# Design review: a minibinder against a flavodoxin-like fold protein

The target is a flavodoxin-like fold domain-containing protein from Actinomycetaceae, possibly a single domain of the full protein.

Target sequence: MTTKNTSKKTGERTLIVYAHPYDGSFNHAVLEAATSALDKANRPYNVIDLYADGFDPRYTAEELALFSEGGTLDPLVSHYQKLIEGASRIIFICPIWWSDVPAIVKGFVDKVMKQTWAYHATASGVKGHLTHIQQVLVLTTSTSPTWYLRRFCGNYVGSVFLGAAIKQLGMRGRSWVNFGTVGKASRGQHKKHLKRVARLVAK

Starting binder, 82 residues: NFLKLGESEEDVYYQMEEMRRFLRSVLETTDDEEVRAASREALRYLADGDLKSALEVFARNPDKFLEAIQEYFYGGSSFLAQ

The site centers on target residues Thr143 to Phe152, including the aromatic side chains of Trp147, Tyr148 and Phe152. Around them the target presents positive charges at Arg150, Arg151, Lys192, Arg196 and Arg199. The binder's first and third helices cover this surface, while its C-terminal tail reaches target Tyr22, Phe26 and Asn27.

All structures and binding effects described here, however plausible, are computed predictions rather than measurements. Every mutation is in the binder, and each mutant is compared with the best design so far.

## Ala68 to Pro

The model predicts improved binding for Ala68 to Pro. Neither residue makes a steady target contact from this position in the third helix, so the contacts do not explain the gain. Proline restricts the backbone and may alter the local shape of the helix. The mutation is carried forward.

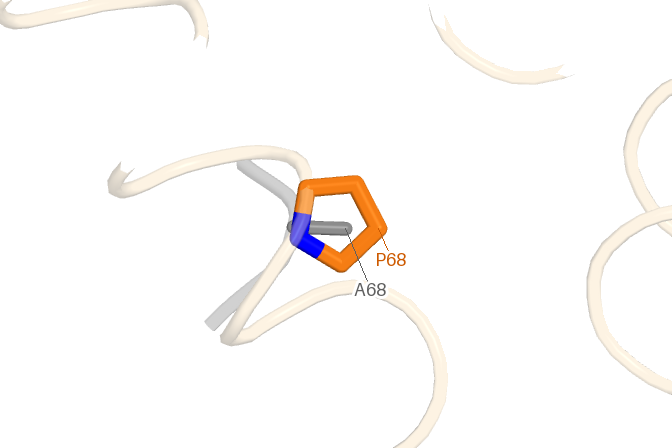
Ala68 to Pro, with the old side chain in gray and the new in orange; target residues, blue in the close-ups, are too distant to appear here. Throughout, dashed lines are the polar contacts of just the one model drawn; the text follows the consensus of the predictions, so the two can differ.

## Leu5 to Pro

Leu5 to Pro is predicted to be roughly neutral for binding. In the N-terminal loop, leucine only grazes target Arg150, whereas proline rests against target Ser159 and makes a backbone hydrogen bond to Asn155. Binder Lys4 and Gly6 also gain contacts, while Tyr72 loses its contact with target Lys184. The more engaged loop brings no clear advantage, and the mutant is set aside.

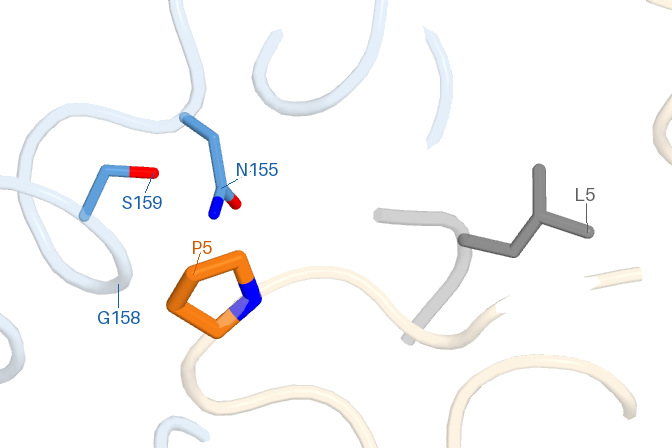
Leu5 to Pro beside target Asn155, Gly158 and Ser159, with the old binder laid onto the new pose.

## Phe58 to Met, Leu80 to Ala and Ala81 to Leu

With Phe58 to Met, Leu80 to Ala and Ala81 to Leu, predicted binding moves sharply downward. Phe58, in the third helix, lies against both target Trp147 and Phe152, but methionine keeps only Trp147. In the tail, Ala80 gives up most of leucine's contact with target Tyr22, while Leu81 retains the backbone hydrogen bond to target Phe26.

Reduced hydrophobic packing in two places is a plausible cause, although the mutations cannot be judged separately. None is kept.

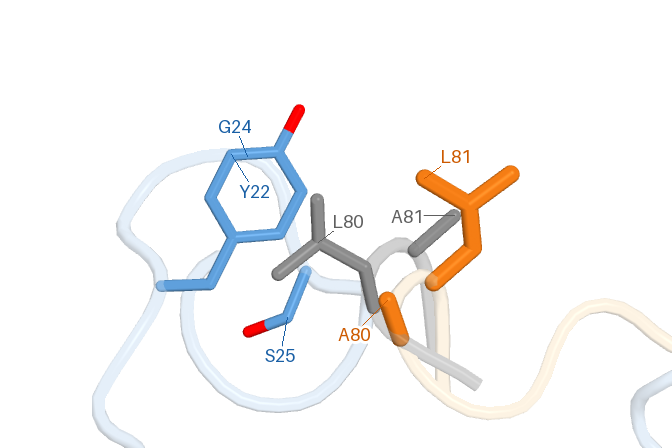
Ala81 to Leu and Leu80 to Ala, with target Tyr22, Gly24 and Ser25.

## Gln15 to Tyr, Leu55 to Asp and Phe79 to Leu

Modelling Gln15 to Tyr, Leu55 to Asp and Phe79 to Leu gives greatly impaired binding. In the first helix, Tyr15 keeps glutamine's contacts with target Thr146 and Trp147 and adds Arg150. In the third, Asp55 trades leucine's packing against target Trp147 and Arg151 for a salt bridge to Arg151. In the tail, Leu79 only skims target Thr143, where phenylalanine sits snugly.

Binder Glu10 and Asp11 also lose salt bridges to target Arg196 and Arg150, respectively. The new charge pair may be poor compensation for the lost nonpolar packing, but no single cause is isolated. The mutant is dropped.

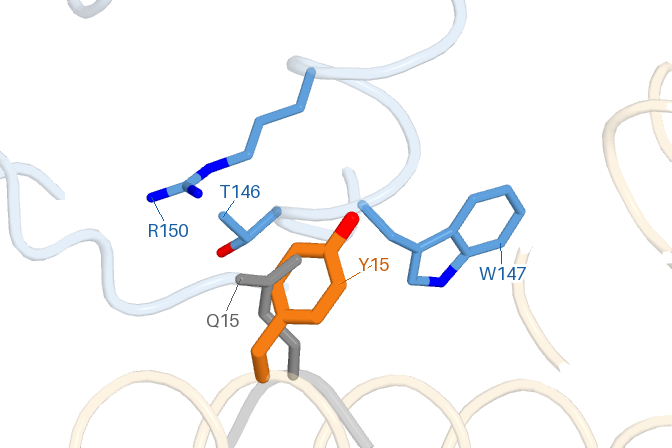
Gln15 to Tyr, with target Thr146, Trp147 and Arg150.

## Leu3 to Glu, Gln15 to Ile and Leu80 to Phe

The combination of Leu3 to Glu, Gln15 to Ile and Leu80 to Phe is predicted to be strongly unfavorable for binding. Leu3, in the N-terminal loop, leans on target Arg151, but glutamate finds no steady partner despite its complementary charge. Ile15 still meets target Thr146 and Trp147. Phe80 loses target Tyr22, so a larger hydrophobic side chain does not guarantee more packing.

Elsewhere, binder Phe73 leaves target Tyr148, Glu7 loses its salt bridge to target Arg150, and Ser77 loses its backbone bond to target Gly183. These mutations are not retained.

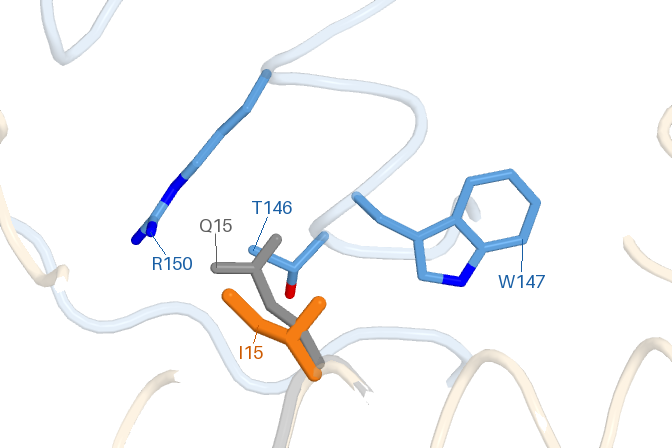
Gln15 to Ile, with target Thr146, Trp147 and Arg150.

## Gln15 to Gly, Gly75 to Lys and Ala81 to Asp

For Gln15 to Gly, Gly75 to Lys and Ala81 to Asp, computed binding falls steeply. Glycine removes nearly all of position 15's contact with target Thr146 and Trp147, and may also destabilize the helix. In the tail, Lys75 loses glycine's faint contact with target Gly183 and Lys184, while Asp81 preserves the backbone bond to target Phe26.

The mutant is discarded. Tyrosine, isoleucine and glycine at position 15 all appear in much poorer mutants, which suggests that glutamine matters, but each comes with other mutations.

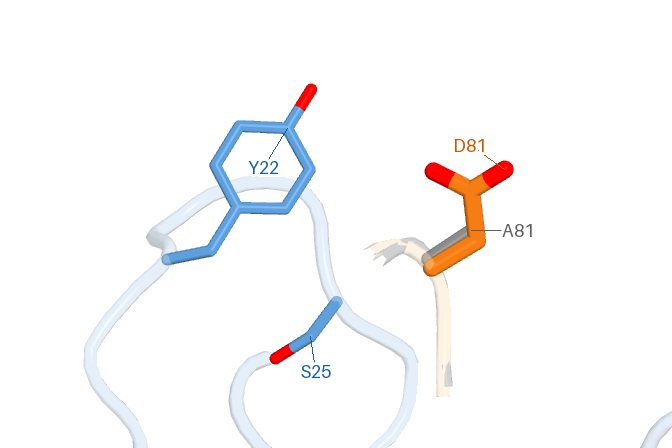
Ala81 to Asp, with target Tyr22 and Ser25.

## Tyr13 to Asp

The model reports essentially unaltered binding for Tyr13 to Asp. This first-helix tyrosine only brushes target Lys192, and aspartate forms no steady salt bridge in its place. Neighboring binder Tyr14 shifts from target Lys192 and Arg196 to Phe179 and Gly180. Position 13 appears peripheral, and tyrosine stays.

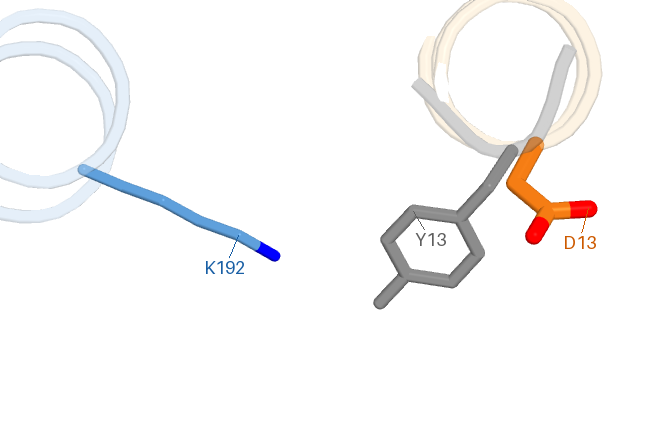
Tyr13 to Asp, with target Lys192.

## Leu3 to Val

Leu3 to Val is expected to be about neutral for binding. The shorter side chain no longer reaches target Arg151, and binder Asp11 loses its salt bridge to target Arg150. That bridge also disappears in several much poorer mutants, so its loss alone probably does not explain them. The best design so far keeps Leu3.

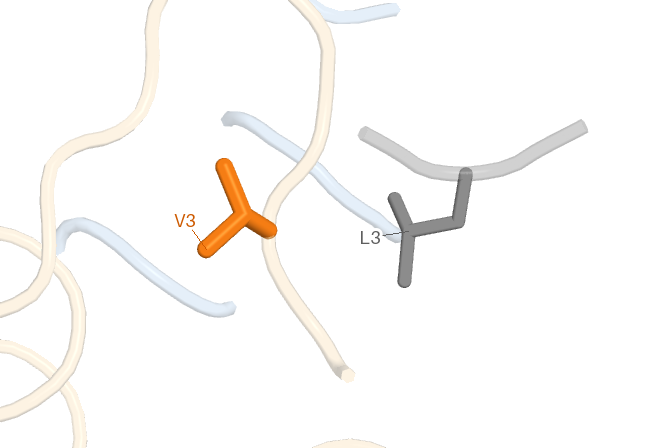
Leu3 to Val, with the old binder laid onto the new pose and no target residue near enough to draw.

## Pro62 to Arg

With Pro62 to Arg, predicted binding moves upward. Proline makes no steady target contact from the third helix, whereas arginine hydrogen-bonds to target Tyr148 and lies against Phe152. A long side chain with a polar tip can cover an aromatic ring while donating a hydrogen bond, which may explain why arginine suits this spot despite the site's positive charge.

Binder Phe58 also gains contact with target Tyr148, although Glu56 loses its salt bridge to target Arg151. Arg62 joins Pro68 in the best design so far.

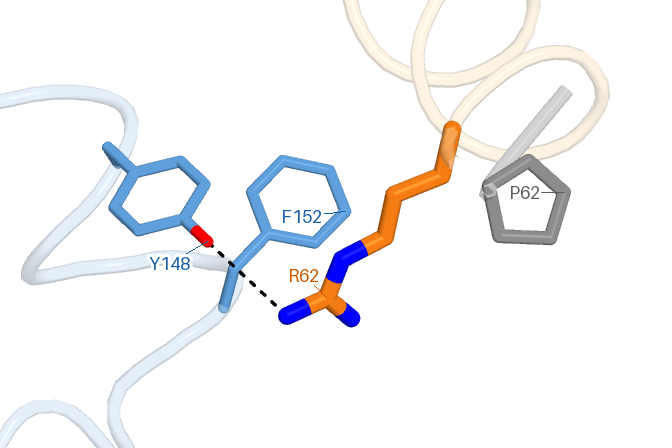
Pro62 to Arg, with target Tyr148 and Phe152.

## Tyr13 to Arg, Glu18 to Tyr and Met19 to Glu

The prediction for Tyr13 to Arg, Glu18 to Tyr and Met19 to Glu is severely impaired binding. The mutant cannot be placed reliably on the target, so only the old contacts can be read. Glu18, in the first helix, hydrogen-bonds to the backbone of target Thr146 and Gly180 and to the Thr146 side chain. Binder Met19 sits against target Trp147.

A bulky tyrosine is unlikely to reproduce that carboxylate network, and Glu19 would put charge against an aromatic surface. These are likelier causes than the change at peripheral position 13, though none is tested alone. All three are dropped.

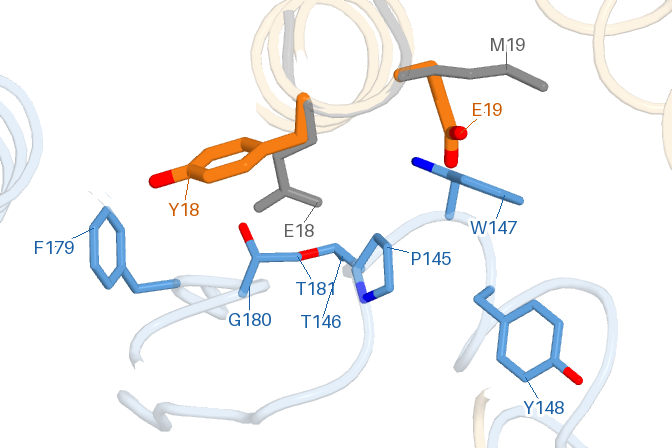
Glu18 to Tyr and Met19 to Glu, laid onto the earlier design's pose, with target residues including Thr146, Trp147 and Gly180.

## Glu71 to Arg

Glu71 to Arg is computed to be roughly neutral for binding. Late in the third helix, a marginal contact with target Lys184 becomes a hydrogen bond from the binder's backbone. That bond does not use the arginine side chain, which may be why reversing the charge matters little. Glu71 remains.

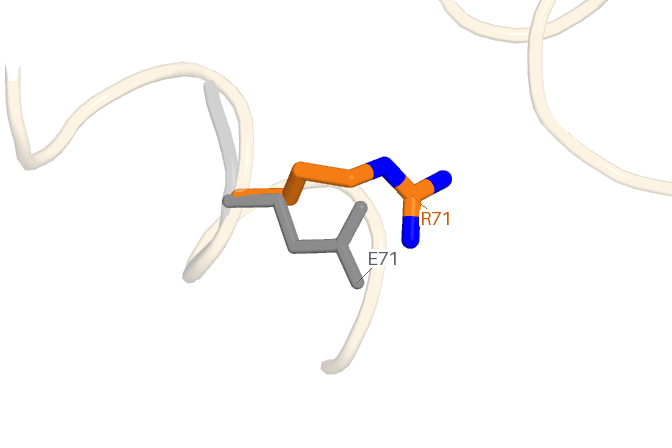
Glu71 to Arg, with no target residue close enough to draw.

## Gln82 to Met

For Gln82 to Met, predicted binding shows no clear movement. The terminal residue keeps its backbone hydrogen bonds to target Phe26 and Asn27 and its contact with Val182, and methionine additionally touches target Thr143. Attachment here seems to depend mainly on the backbone. The mutation is not adopted.

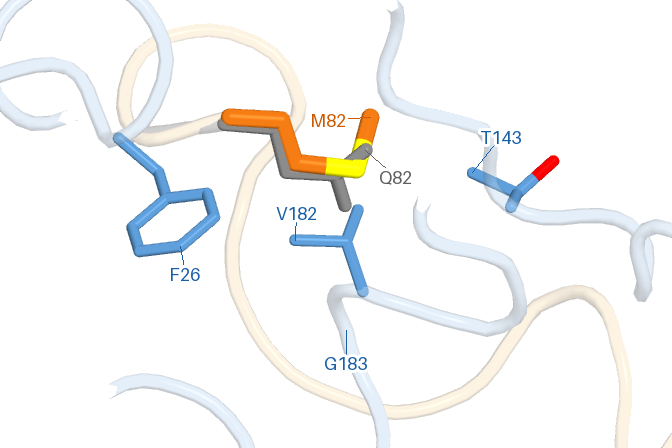
Gln82 to Met, with target Phe26, Thr143, Val182 and Gly183.

## Leu5 to Pro, Leu51 to Phe and Leu66 to Lys

The model gives improved binding for Leu5 to Pro, Leu51 to Phe and Leu66 to Lys. In the third helix, Phe51 reaches target Trp147, where leucine makes no steady contact, while position 66 stays off the interface. Pro5 keeps a backbone hydrogen bond to target Asn155, loses one to Arg150 and adds contact with Ser159. Binder Phe2 gains a backbone bond to target Arg151 and Asp11 a salt bridge to target Arg196, although binder Lys4 comes near the like charge of Arg151.

Added aromatic packing is an attractive explanation, since Pro5 alone is about neutral in an earlier background, but Phe51 is not tested separately. All three mutations are carried forward.

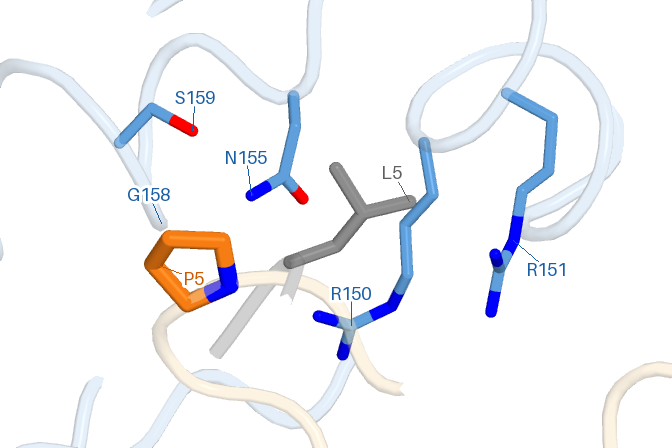
Leu5 to Pro, with target Arg150, Arg151, Asn155, Gly158 and Ser159.

## Phe79 to Ile

Phe79 to Ile is predicted to be close to neutral for binding. Packing against target Thr143 gives way to glancing contacts with target His20, Trp97 and Thr143. The ring seems dispensable, hinting that the earlier mutant containing Leu79 suffers more from its other mutations. Phe79 is retained.

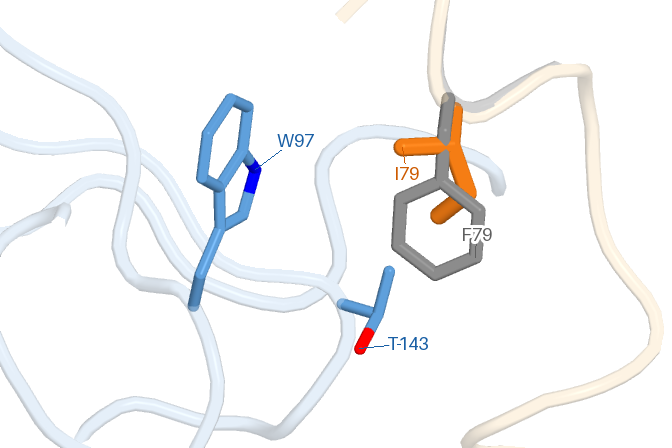
Phe79 to Ile, with target Trp97 and Thr143.

## Ser25 to Asn

With binder Ser25 to Asn, computed binding stays about level. Neither polar side chain steadily contacts the target from this part of the first helix, consistent with the lack of effect. The best design so far is unchanged.

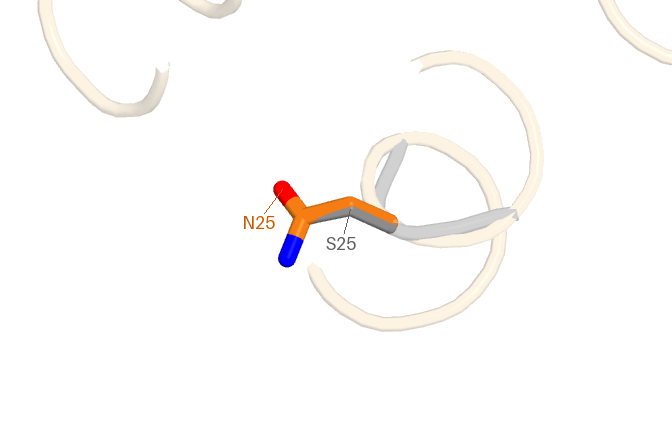
Binder Ser25 to Asn, with no target residue within drawing distance.

## Ala59 to Gly

Modelled binding is essentially unaltered by Ala59 to Gly. Removing this third-helix methyl group leaves only a faint contact with target Phe152. Binder Leu55, Phe58 and Arg62 also cover that ring, which may make the loss tolerable. Ala59 stays.

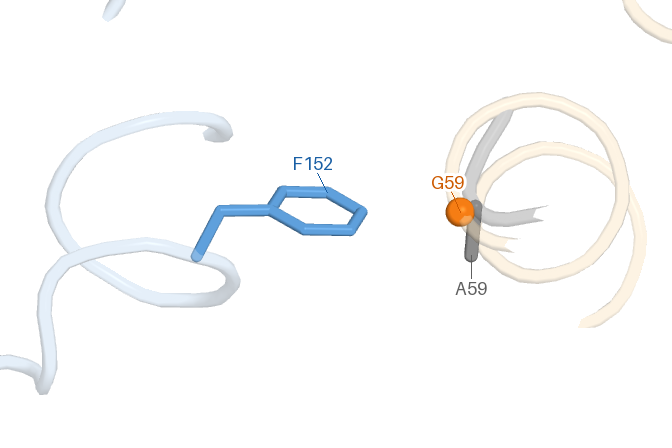
Ala59 to Gly, with target Phe152.

## The final design and what the predictions favor

The best design overall carries Leu5 to Pro, Leu51 to Phe, Pro62 to Arg, Leu66 to Lys and Ala68 to Pro. Its predicted binding is far better than that of the starting design, and its interface is modelled with confidence.

Final sequence: NFLKPGESEEDVYYQMEEMRRFLRSVLETTDDEEVRAASREALRYLADGDFKSALEVFARNRDKFKEPIQEYFYGGSSFLAQ

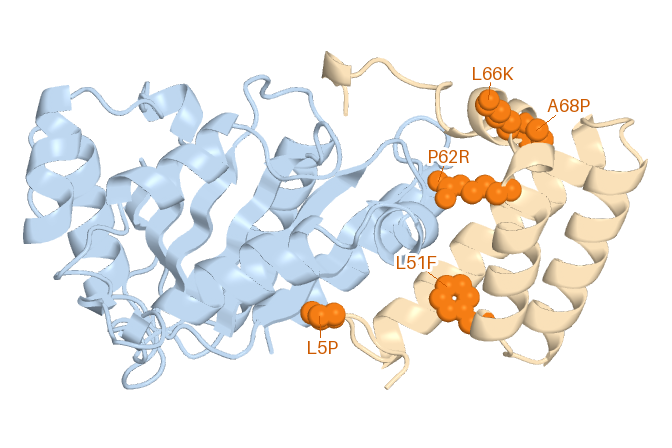
The final complex, with the target in pale blue, the binder in pale orange and side chains that differ from the start as orange spheres.

The predictions favor broad nonpolar coverage of target Trp147, Tyr148 and Phe152, supplied by binder Met19, Phe22, Phe51, Leu55, Phe58 and Phe73. Arg62, which combines packing with a hydrogen bond, is the best-supported addition at the interface. Pro68 is also favored on its own, without a contact to explain it.

In the first helix, the favored designs keep Gln15 against target Thr146 and Trp147, and a carboxylate at position 18 for the backbone of target Thr146 and Gly180. Acidic binder residues 7, 10, 11 and 17 pair with the target's basic rim, although individual salt bridges can be spared. The tail attaches largely through its backbone, with Leu80 fitting against target Tyr22.

The predictions argue against placing acidic residues at binder positions 19 and 55, replacing Gln15, Glu18 or Phe58, and resizing Leu80. Each of these cautions rests on combined mutations, so the cost of any one remains uncertain.